Worked Problems: Nanobody Edits Against an EVE Domain-Containing Protein

The target is an EVE domain-containing protein from Alkalicoccus, and the binder is a nanobody.

Target sequence: MAQQSSSYLLNTNFKYNPEAHEAMLREGKAAAFYSPWKEKIERIQEGDRVFLYQSGTGIVAVGIGSGILDTQEYRGDPEEEYFTPLDQFHILKTPLSAPEMRQAAQSQFMFAQTMIALKQAQSDRLWNYIQENRL
Starting binder sequence: EVQLQESGGGLVQAGGSLRLSCAASGRTSDIVEVGWFRQAPGKEREFVAEIYWSSGSTYYADSVKGRFTISRDNAKNTVYLQMNSLKPEDTAVYYCAALAETPYSQVYWGQGTQVTVSS

In silico complex, binder last:
């Protein structure tokens, strides 16, 4: 089976939810909160690349979808956080700013709403650059 | 919810200037980034410029660096794109977009304003 993995840029929502942002980095997970955004976490499969983006800063961490989907209480509301642990999780030594992302990927990026899918070529260039230069 | 309304487009000769405006209304305190994007017929929408709300940092596509300037008027909740030294290849519908960080990250788009640069 020649299955192409997917790649996602996930916004950690740092301005509004710094605690969730910090938990994602501390625990090495991709997470989102409340419908319809939390259900986007279901799209991340085992082997998928995930880039964590902090608005105003850039990509701050990377990892690989574990294939595990779990839920937990968020701010008193049951099952309002969906999350997936990320394998091979790395916080970048130096965040990759938006201009650096565009240069490394040789492409433009739309704003990173909760979670967006990346094109394969875009993801390959971005991933390889980060692996070689920022970990 | 955030609403965005672009204005300032039009027809201009090559070498000329235009200033686009993007007026934001609604929950504007949630905005963290604003940018301008453009789409020419038959092409994908492309990034032009962005400004980060907290830091004021600006970034530009290589094709417009030195010619375009993005800025913000805090009192009016308005973002501007000053376009100088316009070229026919700048012809496109220009869209503003805002990234809002509420309990969710959400992108809001304006309806677009046409810019036509004649040779």
């Amino acid at each position: 089976m020649a299955q192409q993995s997917s790649s996602y840029l996930l916004n950690t929502n740092f301005k509004y939810n710094p605690e969730a942002h910090e938990a994602m980095l501390r625990e090495g997970k991709a997470a989102a909160f409340y419908s319809p955004w939390k259900e986007k976490i279901e799209r991340i499969q085992e082997g998928d690349r995930v880039f964590l983006y902090q608005s105003g800063t850039g990509i701050v961490a990377v990892g690989i979808g574990s294939g595990i989907l779990d839920t937990q209480e968020y701010r008193g509301d049951p099952e309002e956080e969906y999350f997936t642990p990320l394998d091979q999780f790395h916080i970048l030594k130096t965040p990759l700013s938006a201009p650096e992302m565009r240069q490394a990927a040789q492409s433009q990026f739309m704003f990173a709403q909760t979670m967006i899918a990346l094109k394969q070529a875009q993801s390959d260039r971005l991933w390889n650059y980060i692996q070689e230069n920022r970990l | 919810e955030v609403q965005l309304q672009e204005s300032g487009g039009g027809l201009v000769q090559a070498g000329g200037s235009l200033r686009l405006s993007c007026a934001a209304s609604g929950r504007t305190s949630d905005i963290v980034e604003v940018g301008w994007f453009r789409q020419a017929p038959g092409k994908e929408r492309e990034f032009v410029a962005e400004i980060y709300w907290s830091s004021g940092s600006t970034y530009y596509a290589d094709s417009v660096k030195g010619r375009f300037t993005i800025s913000r008027d805090n009192a009016k909740n308005t973002v501007y794109l000053q376009m100088n030294s316009l070229k026919p290849e700048d012809t496109a519908v220009y869209y503003c977009a805002a990234l809002a960080e509420t309990p969710y990250s959400q992108v809001y788009w304006g309806q677009g304003t046409q810019v036509t640069v004649s040779s």

Every structure and outcome below is computed, read from a structure prediction model and its own confidence in the interface; nothing was measured.

1. Problem: The starting design is the first parent. The edits are E33Q in CDR1, written E33->Q, with S54->D in CDR2 and Y104->I in CDR3. E33 hydrogen-bonds to the target's Y53 and the backbone of its G56, and packs on its F111. S54 has no steady contact, and Y104 packs on the target's Y34 and W37. Do the edits help?
Solution: Yes, by a large margin: this is a much better predicted binder and becomes the parent. Q33 keeps E33's contacts and adds packing on G56, D54 still touches nothing steadily, and I104 keeps only W37. Contacts this similar don't explain so large a gain, and the three edits can't be separated.

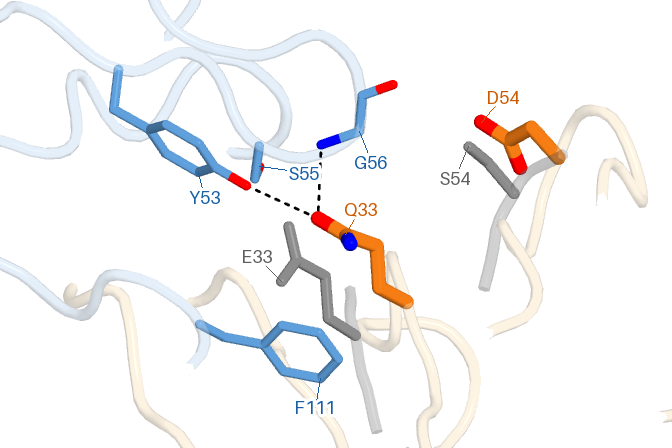
Close-up of E33->Q and S54->D, with old side chains gray, new ones orange and the target's Y53, S55, G56 and F111 blue. In every panel, a dashed line is a polar contact in that particular model; the text follows the consensus of the predictions, so the two can differ.

2. Problem: The edits are E50->W in CDR2, with P103->K and I104->M in CDR3. E50 forms a salt bridge with the target's R102. P103 hydrogen-bonds to N13 through its backbone and packs on Y16, while I104 packs on W37. What happens to predicted binding?
Solution: It is greatly reduced, and the parent stays. The model gives no dependable placement, so new contacts can't be read. One likely cost is charge: tryptophan has none to pair with R102.

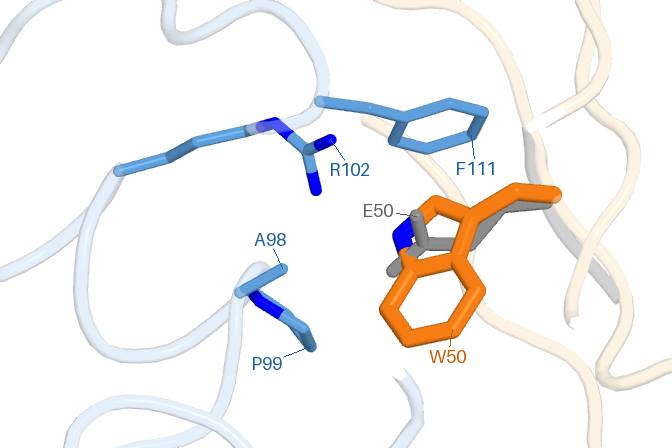
Close-up of E50->W, laid onto the earlier design's pose, with the target's A98, P99, R102 and F111.

3. Problem: I31->V and Q33->F change CDR1, and Y52->R changes CDR2. I31 offers a backbone hydrogen bond to the target's K15. Q33 bonds to Y53 and the backbone of G56 and packs on G56 and F111; Y52 also packs on G56. Is the design more likely to bind?
Solution: Far less likely, by the model, so the parent is kept. The predicted pose is too uncertain to show what replaces the old contacts. Phenylalanine's side chain can't form hydrogen bonds like those of Q33, which may be part of the loss.

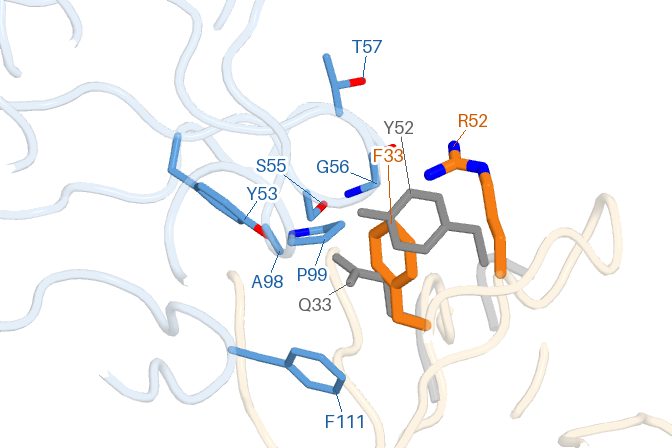
Close-up of Q33->F and Y52->R, laid onto the earlier design's pose, with the target's Y53, S55, G56, T57, A98, P99 and F111.

4. Problem: I31->Q and V32->W fall in CDR1, P103->W in CDR3. I31 and P103 bond through their backbones to the target's K15 and N13, respectively. V32 packs on K15, and P103 also packs on Y16. Can these places take the new side chains?
Solution: The combination is predicted to be very harmful, and the parent is unchanged. No trustworthy pose emerges. Tryptophan is much larger than valine or proline, so crowding is a plausible cause.

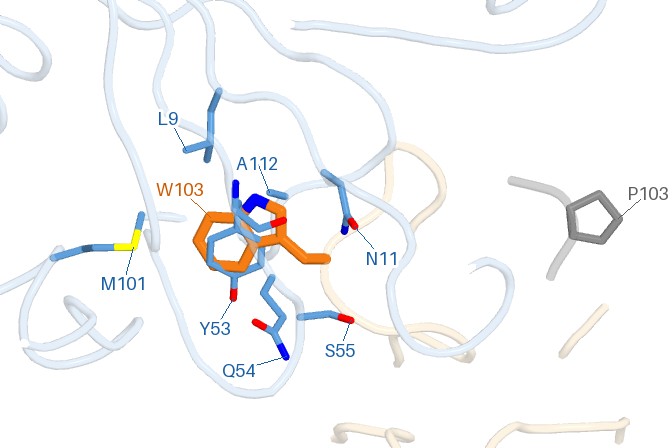
Close-up of P103->W, laid onto the earlier design's pose, with the target's L9, N11, Y53, Q54, S55, M101 and A112.

5. Problem: Three CDR3 edits come together: E101->Y, P103->A and S105->N. E101 hydrogen-bonds to the target's N11 and S55 and to the backbones of F14 and K15, and packs on N13 and K15. P103 has its backbone bond to N13 and its packing on Y16. S105 bonds to N11 and N13, packs on N11 and Q113, and pairs with T114 through its backbone. What is the effect?
Solution: A large predicted loss; the parent remains. The new contacts are unresolved. Tyrosine lacks the carboxylate with which E101 reaches several partners, a probable weakness.

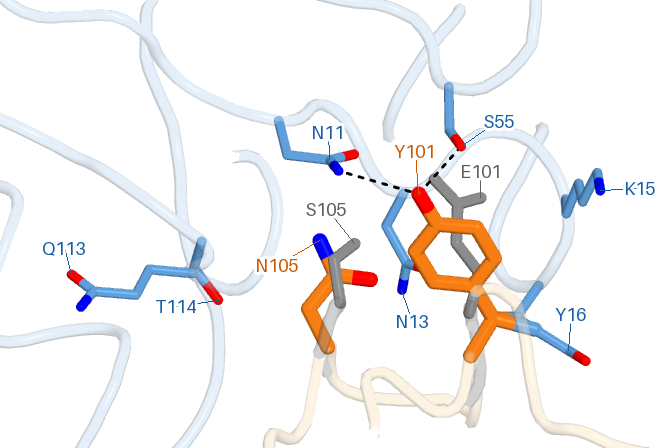
Close-up of E101->Y and S105->N, with the target's N11, N13, K15, Y16, S55, Q113 and T114.

6. Problem: Q33->I in CDR1 joins I104->Y in CDR3. Q33 bonds to the target's Y53 and the backbone of G56 and packs on G56 and F111; I104 packs on W37. Is this pair helpful?
Solution: No, it makes a far poorer predicted binder, and the parent holds. I33 packs only on F111. Y104 packs on F33 and W37 and bonds to F33's backbone, yet this doesn't rescue the design. Isoleucine can't replace glutamine's hydrogen bonds, which may matter here.

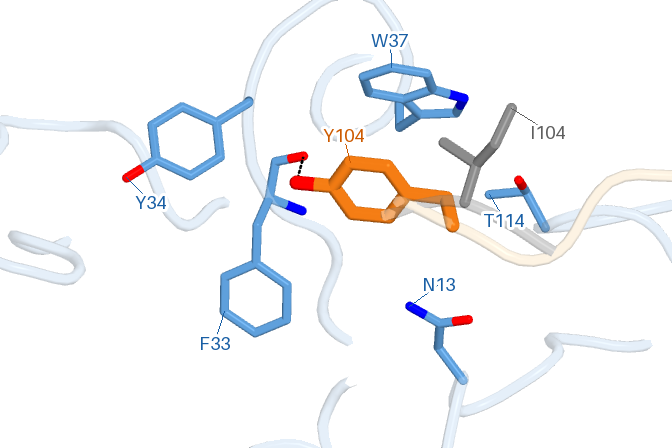
Close-up of I104->Y, with the target's N13, F33, Y34, W37 and T114.

7. Problem: V32->Y is in CDR1 and L99->F in CDR3. V32 packs on the target's K15, L99 on S55 and F111. Do larger aromatic side chains serve better?
Solution: Predicted binding drops sharply, leaving the parent in place. The model settles on no reliable arrangement. Both new side chains are bulkier, so a poor fit is possible.

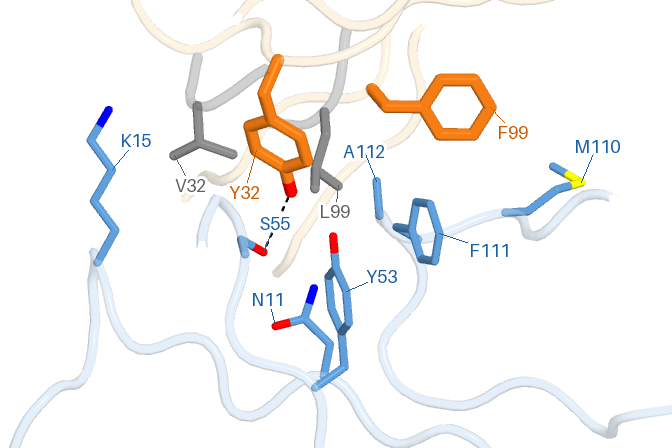
Close-up of V32->Y and L99->F, with the target's N11, K15, Y53, S55, M110, F111 and A112.

8. Problem: D54->R is in CDR2; I104->Y and V107->N are in CDR3. D54 has no steady contact, I104 packs on the target's W37, and V107 packs on F111 and Q113. How does the design fare?
Solution: It is much less likely to bind, by the model, and the parent stands. Its contacts can't be assigned with confidence. Polar asparagine probably suits the greasy surface of F111 less well than valine.

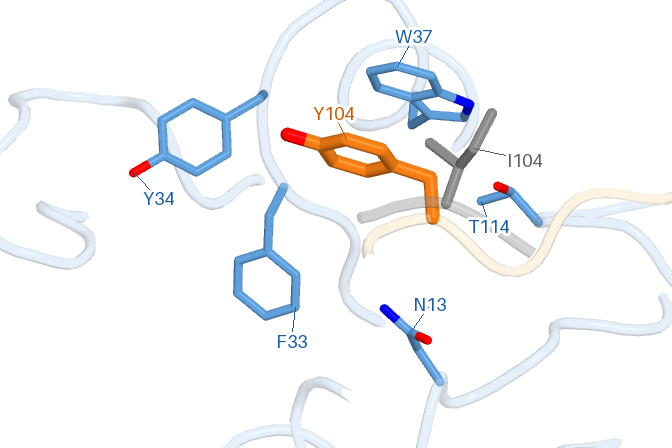
Close-up of I104->Y, with the target's N13, F33, Y34, W37 and T114.

9. Problem: I31->G alters CDR1 and Y59->F alters CDR2. I31 holds the target's K15 through a backbone hydrogen bond, and Y59 packs on P99. Are these edits harmless?
Solution: Together they are predicted to be severely harmful, so the parent carries on. No firm pose is available. Glycine is flexible and may loosen the loop that holds K15.

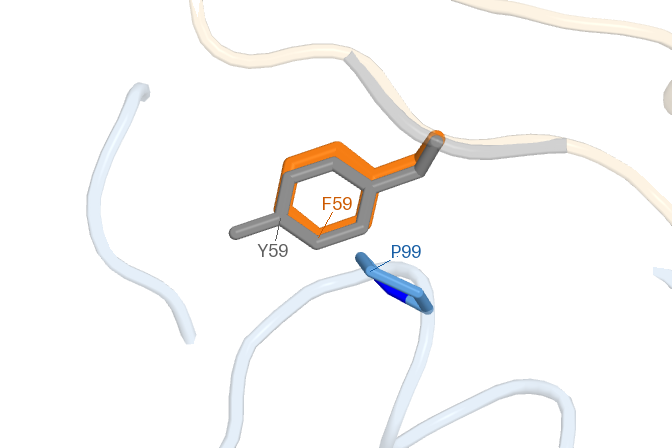
Close-up of Y59->F, laid onto the earlier design's pose, with the target's P99.

10. Problem: Y59->N is in CDR2 and S105->P in CDR3. Y59 packs on the target's P99. S105 bonds to N11 and N13, packs on N11 and Q113, and pairs with T114 through its backbone. Does proline cost too much?
Solution: No: predicted binding is improved, and this design becomes the parent. N59 still packs on P99. P105 gives up the side-chain bonds but packs on N11, N13, W37 and T114 and keeps a backbone bond to T114. Proline's rigid ring may help hold the loop, though the gain belongs to the pair.

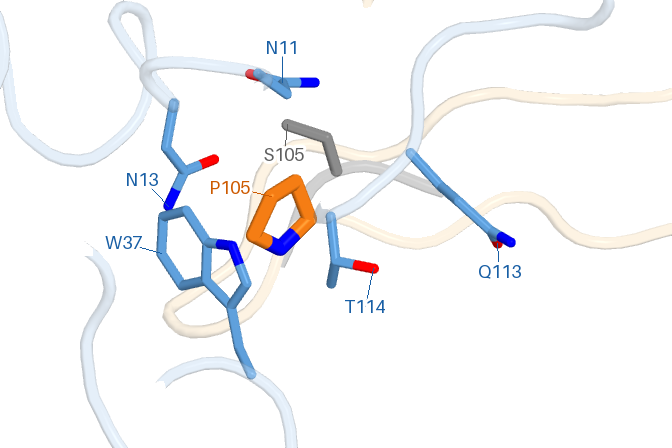
Close-up of S105->P, with the target's N11, N13, W37, Q113 and T114.

11. Problem: N59->Y restores the starting residue in CDR2, beside I104->Y in CDR3. N59 packs on the target's P99, I104 on Y34 and W37. What does the model make of it?
Solution: It is a much poorer predicted binder, and the parent is retained. Y59 still packs on P99. Y104 packs on A32, W37 and T114 and bonds to F33's backbone, but S29 and V32 both lose K15. The larger residue at 104 may shift the binder enough to cost those contacts.

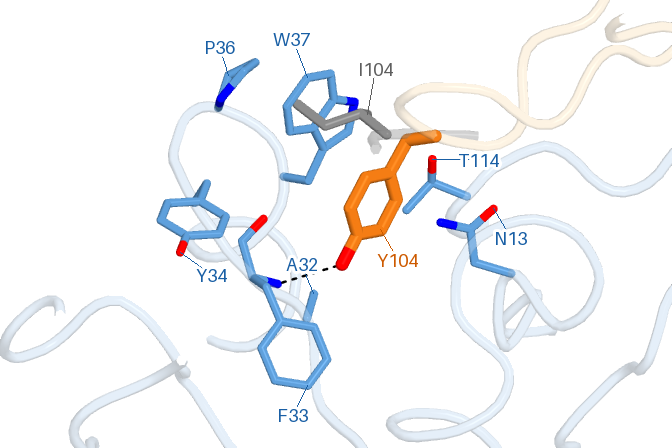
Close-up of I104->Y, with the target's N13, A32, F33, Y34, P36, W37 and T114.

12. Problem: CDR3 takes P103->G, P105->S and V107->G. P103 bonds to the target's N13 through its backbone and packs on Y16. P105 packs on N11, N13, W37 and T114 and pairs with T114's backbone. V107 packs on F111 and Q113, with a backbone bond to Q113. Can the loop afford smaller side chains?
Solution: Apparently not: the predicted loss is large, and the parent stays. G103 keeps its bond to N13 but loses Y16, S105 reaches only N11, and G107 makes only slight contact with F111 and Q113. Lost packing is the likely reason.

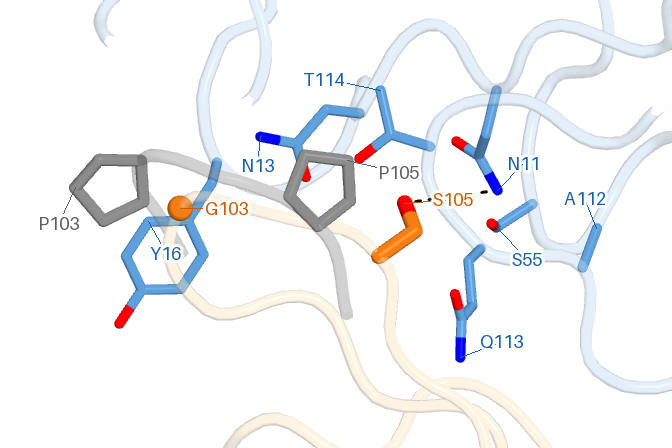
Close-up of P103->G and P105->S, with the target's N11, N13, Y16, S55, A112, Q113 and T114.

13. Problem: The edits are Q33->I in CDR1, D54->S in CDR2 and I104->Y in CDR3. In this parent, Q33 packs on the target's F111, D54 forms a salt bridge with K15, and I104 packs on Y34 and W37. Better or worse?
Solution: Far worse, by prediction, so the parent is untouched. I33 still packs on F111, S54 has no steady contact, and Y104 keeps only W37. Serine carries no charge to pair with K15, one plausible cost.

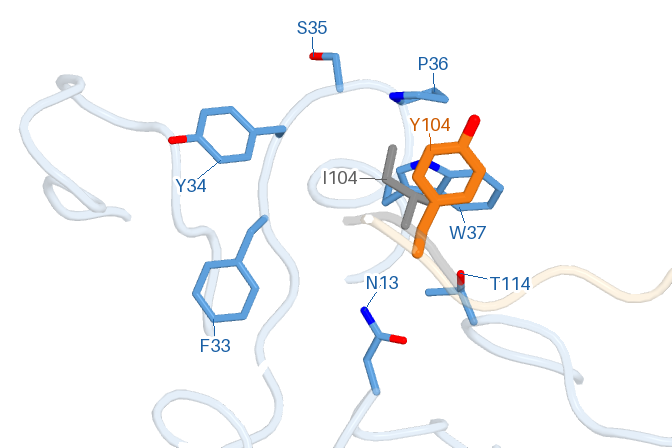
Close-up of I104->Y, with the target's N13, F33, Y34, S35, P36, W37 and T114.

14. Problem: Y52->F is in CDR2 and L99->Y in CDR3. Y52 packs on the target's G56, L99 on F111. Is either ring welcome?
Solution: The pair is predicted to be strongly harmful, and the parent survives. The pose is too doubtful to read. Tyrosine is bulkier than leucine, so position 99 may be too tight for it.

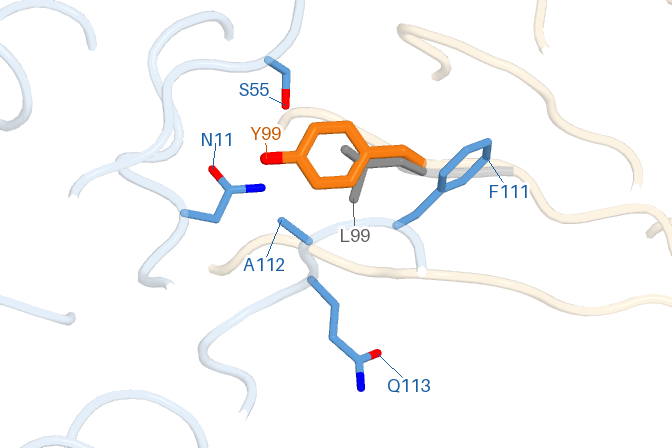
Close-up of L99->Y, laid onto the earlier design's pose, with the target's N11, S55, F111, A112 and Q113.

15. Problem: CDR3 receives L99->E and P103->Q. L99 packs on the target's F111; P103 has its backbone bond to N13 and packs on Y16. Can a charged residue replace leucine?
Solution: In this pairing, yes: the design is more likely to bind, by the model, and becomes the parent. E99 bonds to N11 and S55 while still packing on F111; E101 gives up its bonds to those two. Q103 keeps N13 and Y16 and adds Y34. Glutamate may work because it adds hydrogen bonding without a bulky ring.

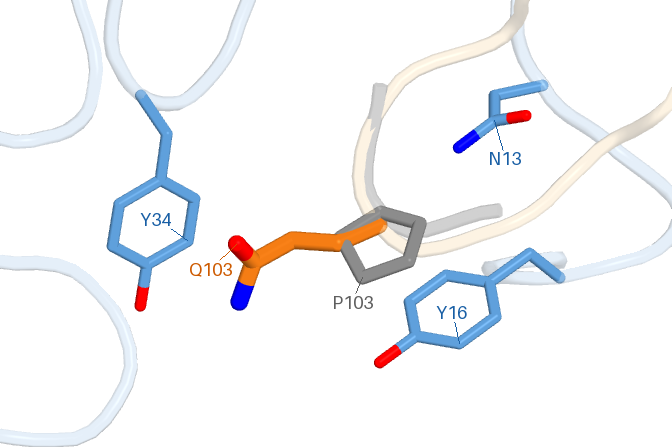
Close-up of P103->Q, with the target's N13, Y16 and Y34.

16. Problem: D30->Q and G35->D lie in CDR1, Q103->H in CDR3. D30 and G35 only graze the target's K15 and F111. Q103 bonds to N13 through its backbone and packs on Y16 and Y34. What follows?
Solution: A clear predicted gain, making this the parent. Q30 still grazes K15, D35 grazes M110, and H103 keeps N13 and Y16 while exchanging Y34 for W37. Histidine's modest aromatic ring may suit Y16 and W37, but no single edit can be credited.

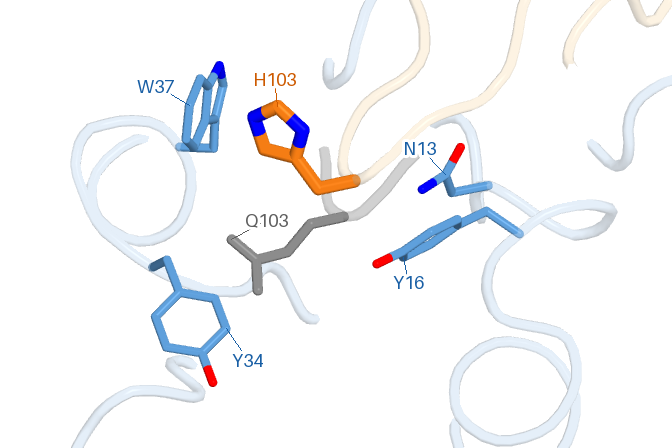
Close-up of Q103->H, with the target's N13, Y16, Y34 and W37.

17. Problem: I31->L in CDR1 meets V107->P in CDR3. I31 has its backbone bond to the target's K15, and V107 packs on M110. Does proline work here too?
Solution: Predicted binding falls steeply with this pair, and the parent persists. New contacts remain undefined. Proline restricts the backbone, which may not suit position 107.

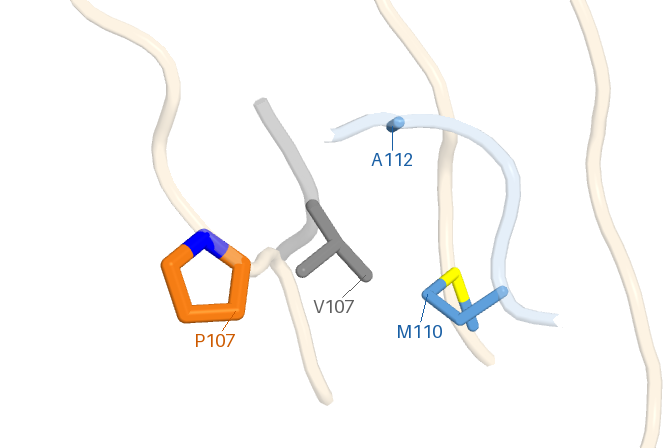
Close-up of V107->P, laid onto the earlier design's pose, with the target's M110 and A112.

18. Problem: S29->T is in CDR1 and P105->V in CDR3. S29 bonds to the target's K15 through its backbone; P105 packs on N11, N13, A112, Q113 and T114. Is valine a fair substitute for proline?
Solution: Not in this company: the design is a far poorer predicted binder, and the parent is kept. No dependable contacts can be listed. Valine lacks proline's rigid ring, a possible reason.

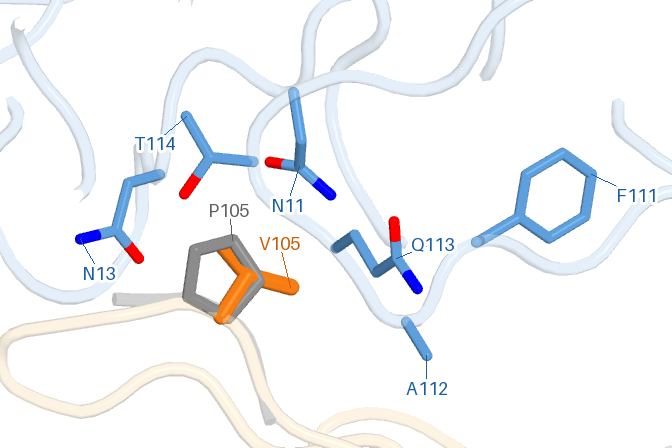
Close-up of P105->V, with the target's N11, N13, F111, A112, Q113 and T114.

The overall best is the design from problem 16, predicted to be a far better binder than the start.

Final binder sequence: EVQLQESGGGLVQAGGSLRLSCAASGRTSQIVQVDWFRQAPGKEREFVAEIYWDSGSTNYADSVKGRFTISRDNAKNTVYLQMNSLKPEDTAVYYCAAEAETHIPQVYWGQGTQVTVSS

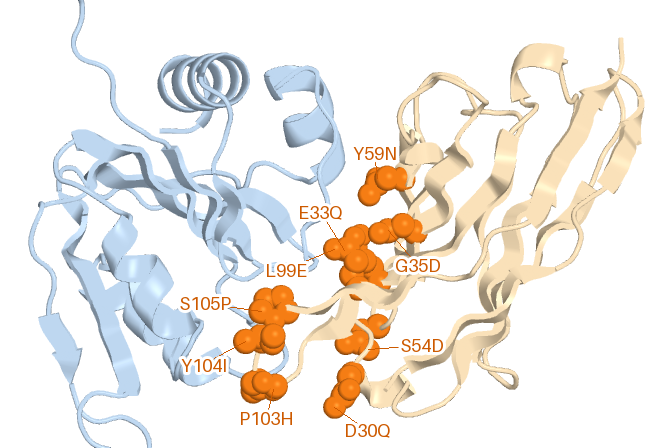
The whole final complex, with the target pale blue, the binder pale orange and the side chains that differ from the start as orange spheres.

What this target wants from a binder

The predictions favor acidic side chains at three places: E50 facing the target's R102, D54 facing K15, and E101 reaching S55 and the backbones of F14 and K15. Every edit away from them sits in a failed design, though always with other edits.

In CDR3, the predictions favor glutamate at 99, where phenylalanine and tyrosine appear only in failures. Position 103 does best with glutamine, then histidine, beside Y16; lysine, tryptophan, alanine and glycine all fail in company. Isoleucine at 104 packs on W37, and all four designs that return tyrosine there do far worse. Proline at 105 packs along N11, N13 and T114, while serine, asparagine and valine fare badly in combination. Valine at 107 is best left alone, since asparagine, glycine and proline all accompany large losses.

In CDR1, S29 and I31 hold K15 through their backbones, and V32 packs on it. No replacement at these positions appears in a successful design. Glutamine at 33 is favored over phenylalanine or isoleucine, although its contacts fade in the final design. In CDR2, keep Y52 on G56 and asparagine at 59 on P99.

Above all, avoid extra bulk at 32 and 99, lost charge at 50 and 54, and glycine in the binding loops. Since the edits were always tested together, these are leanings to test one at a time, not settled rules.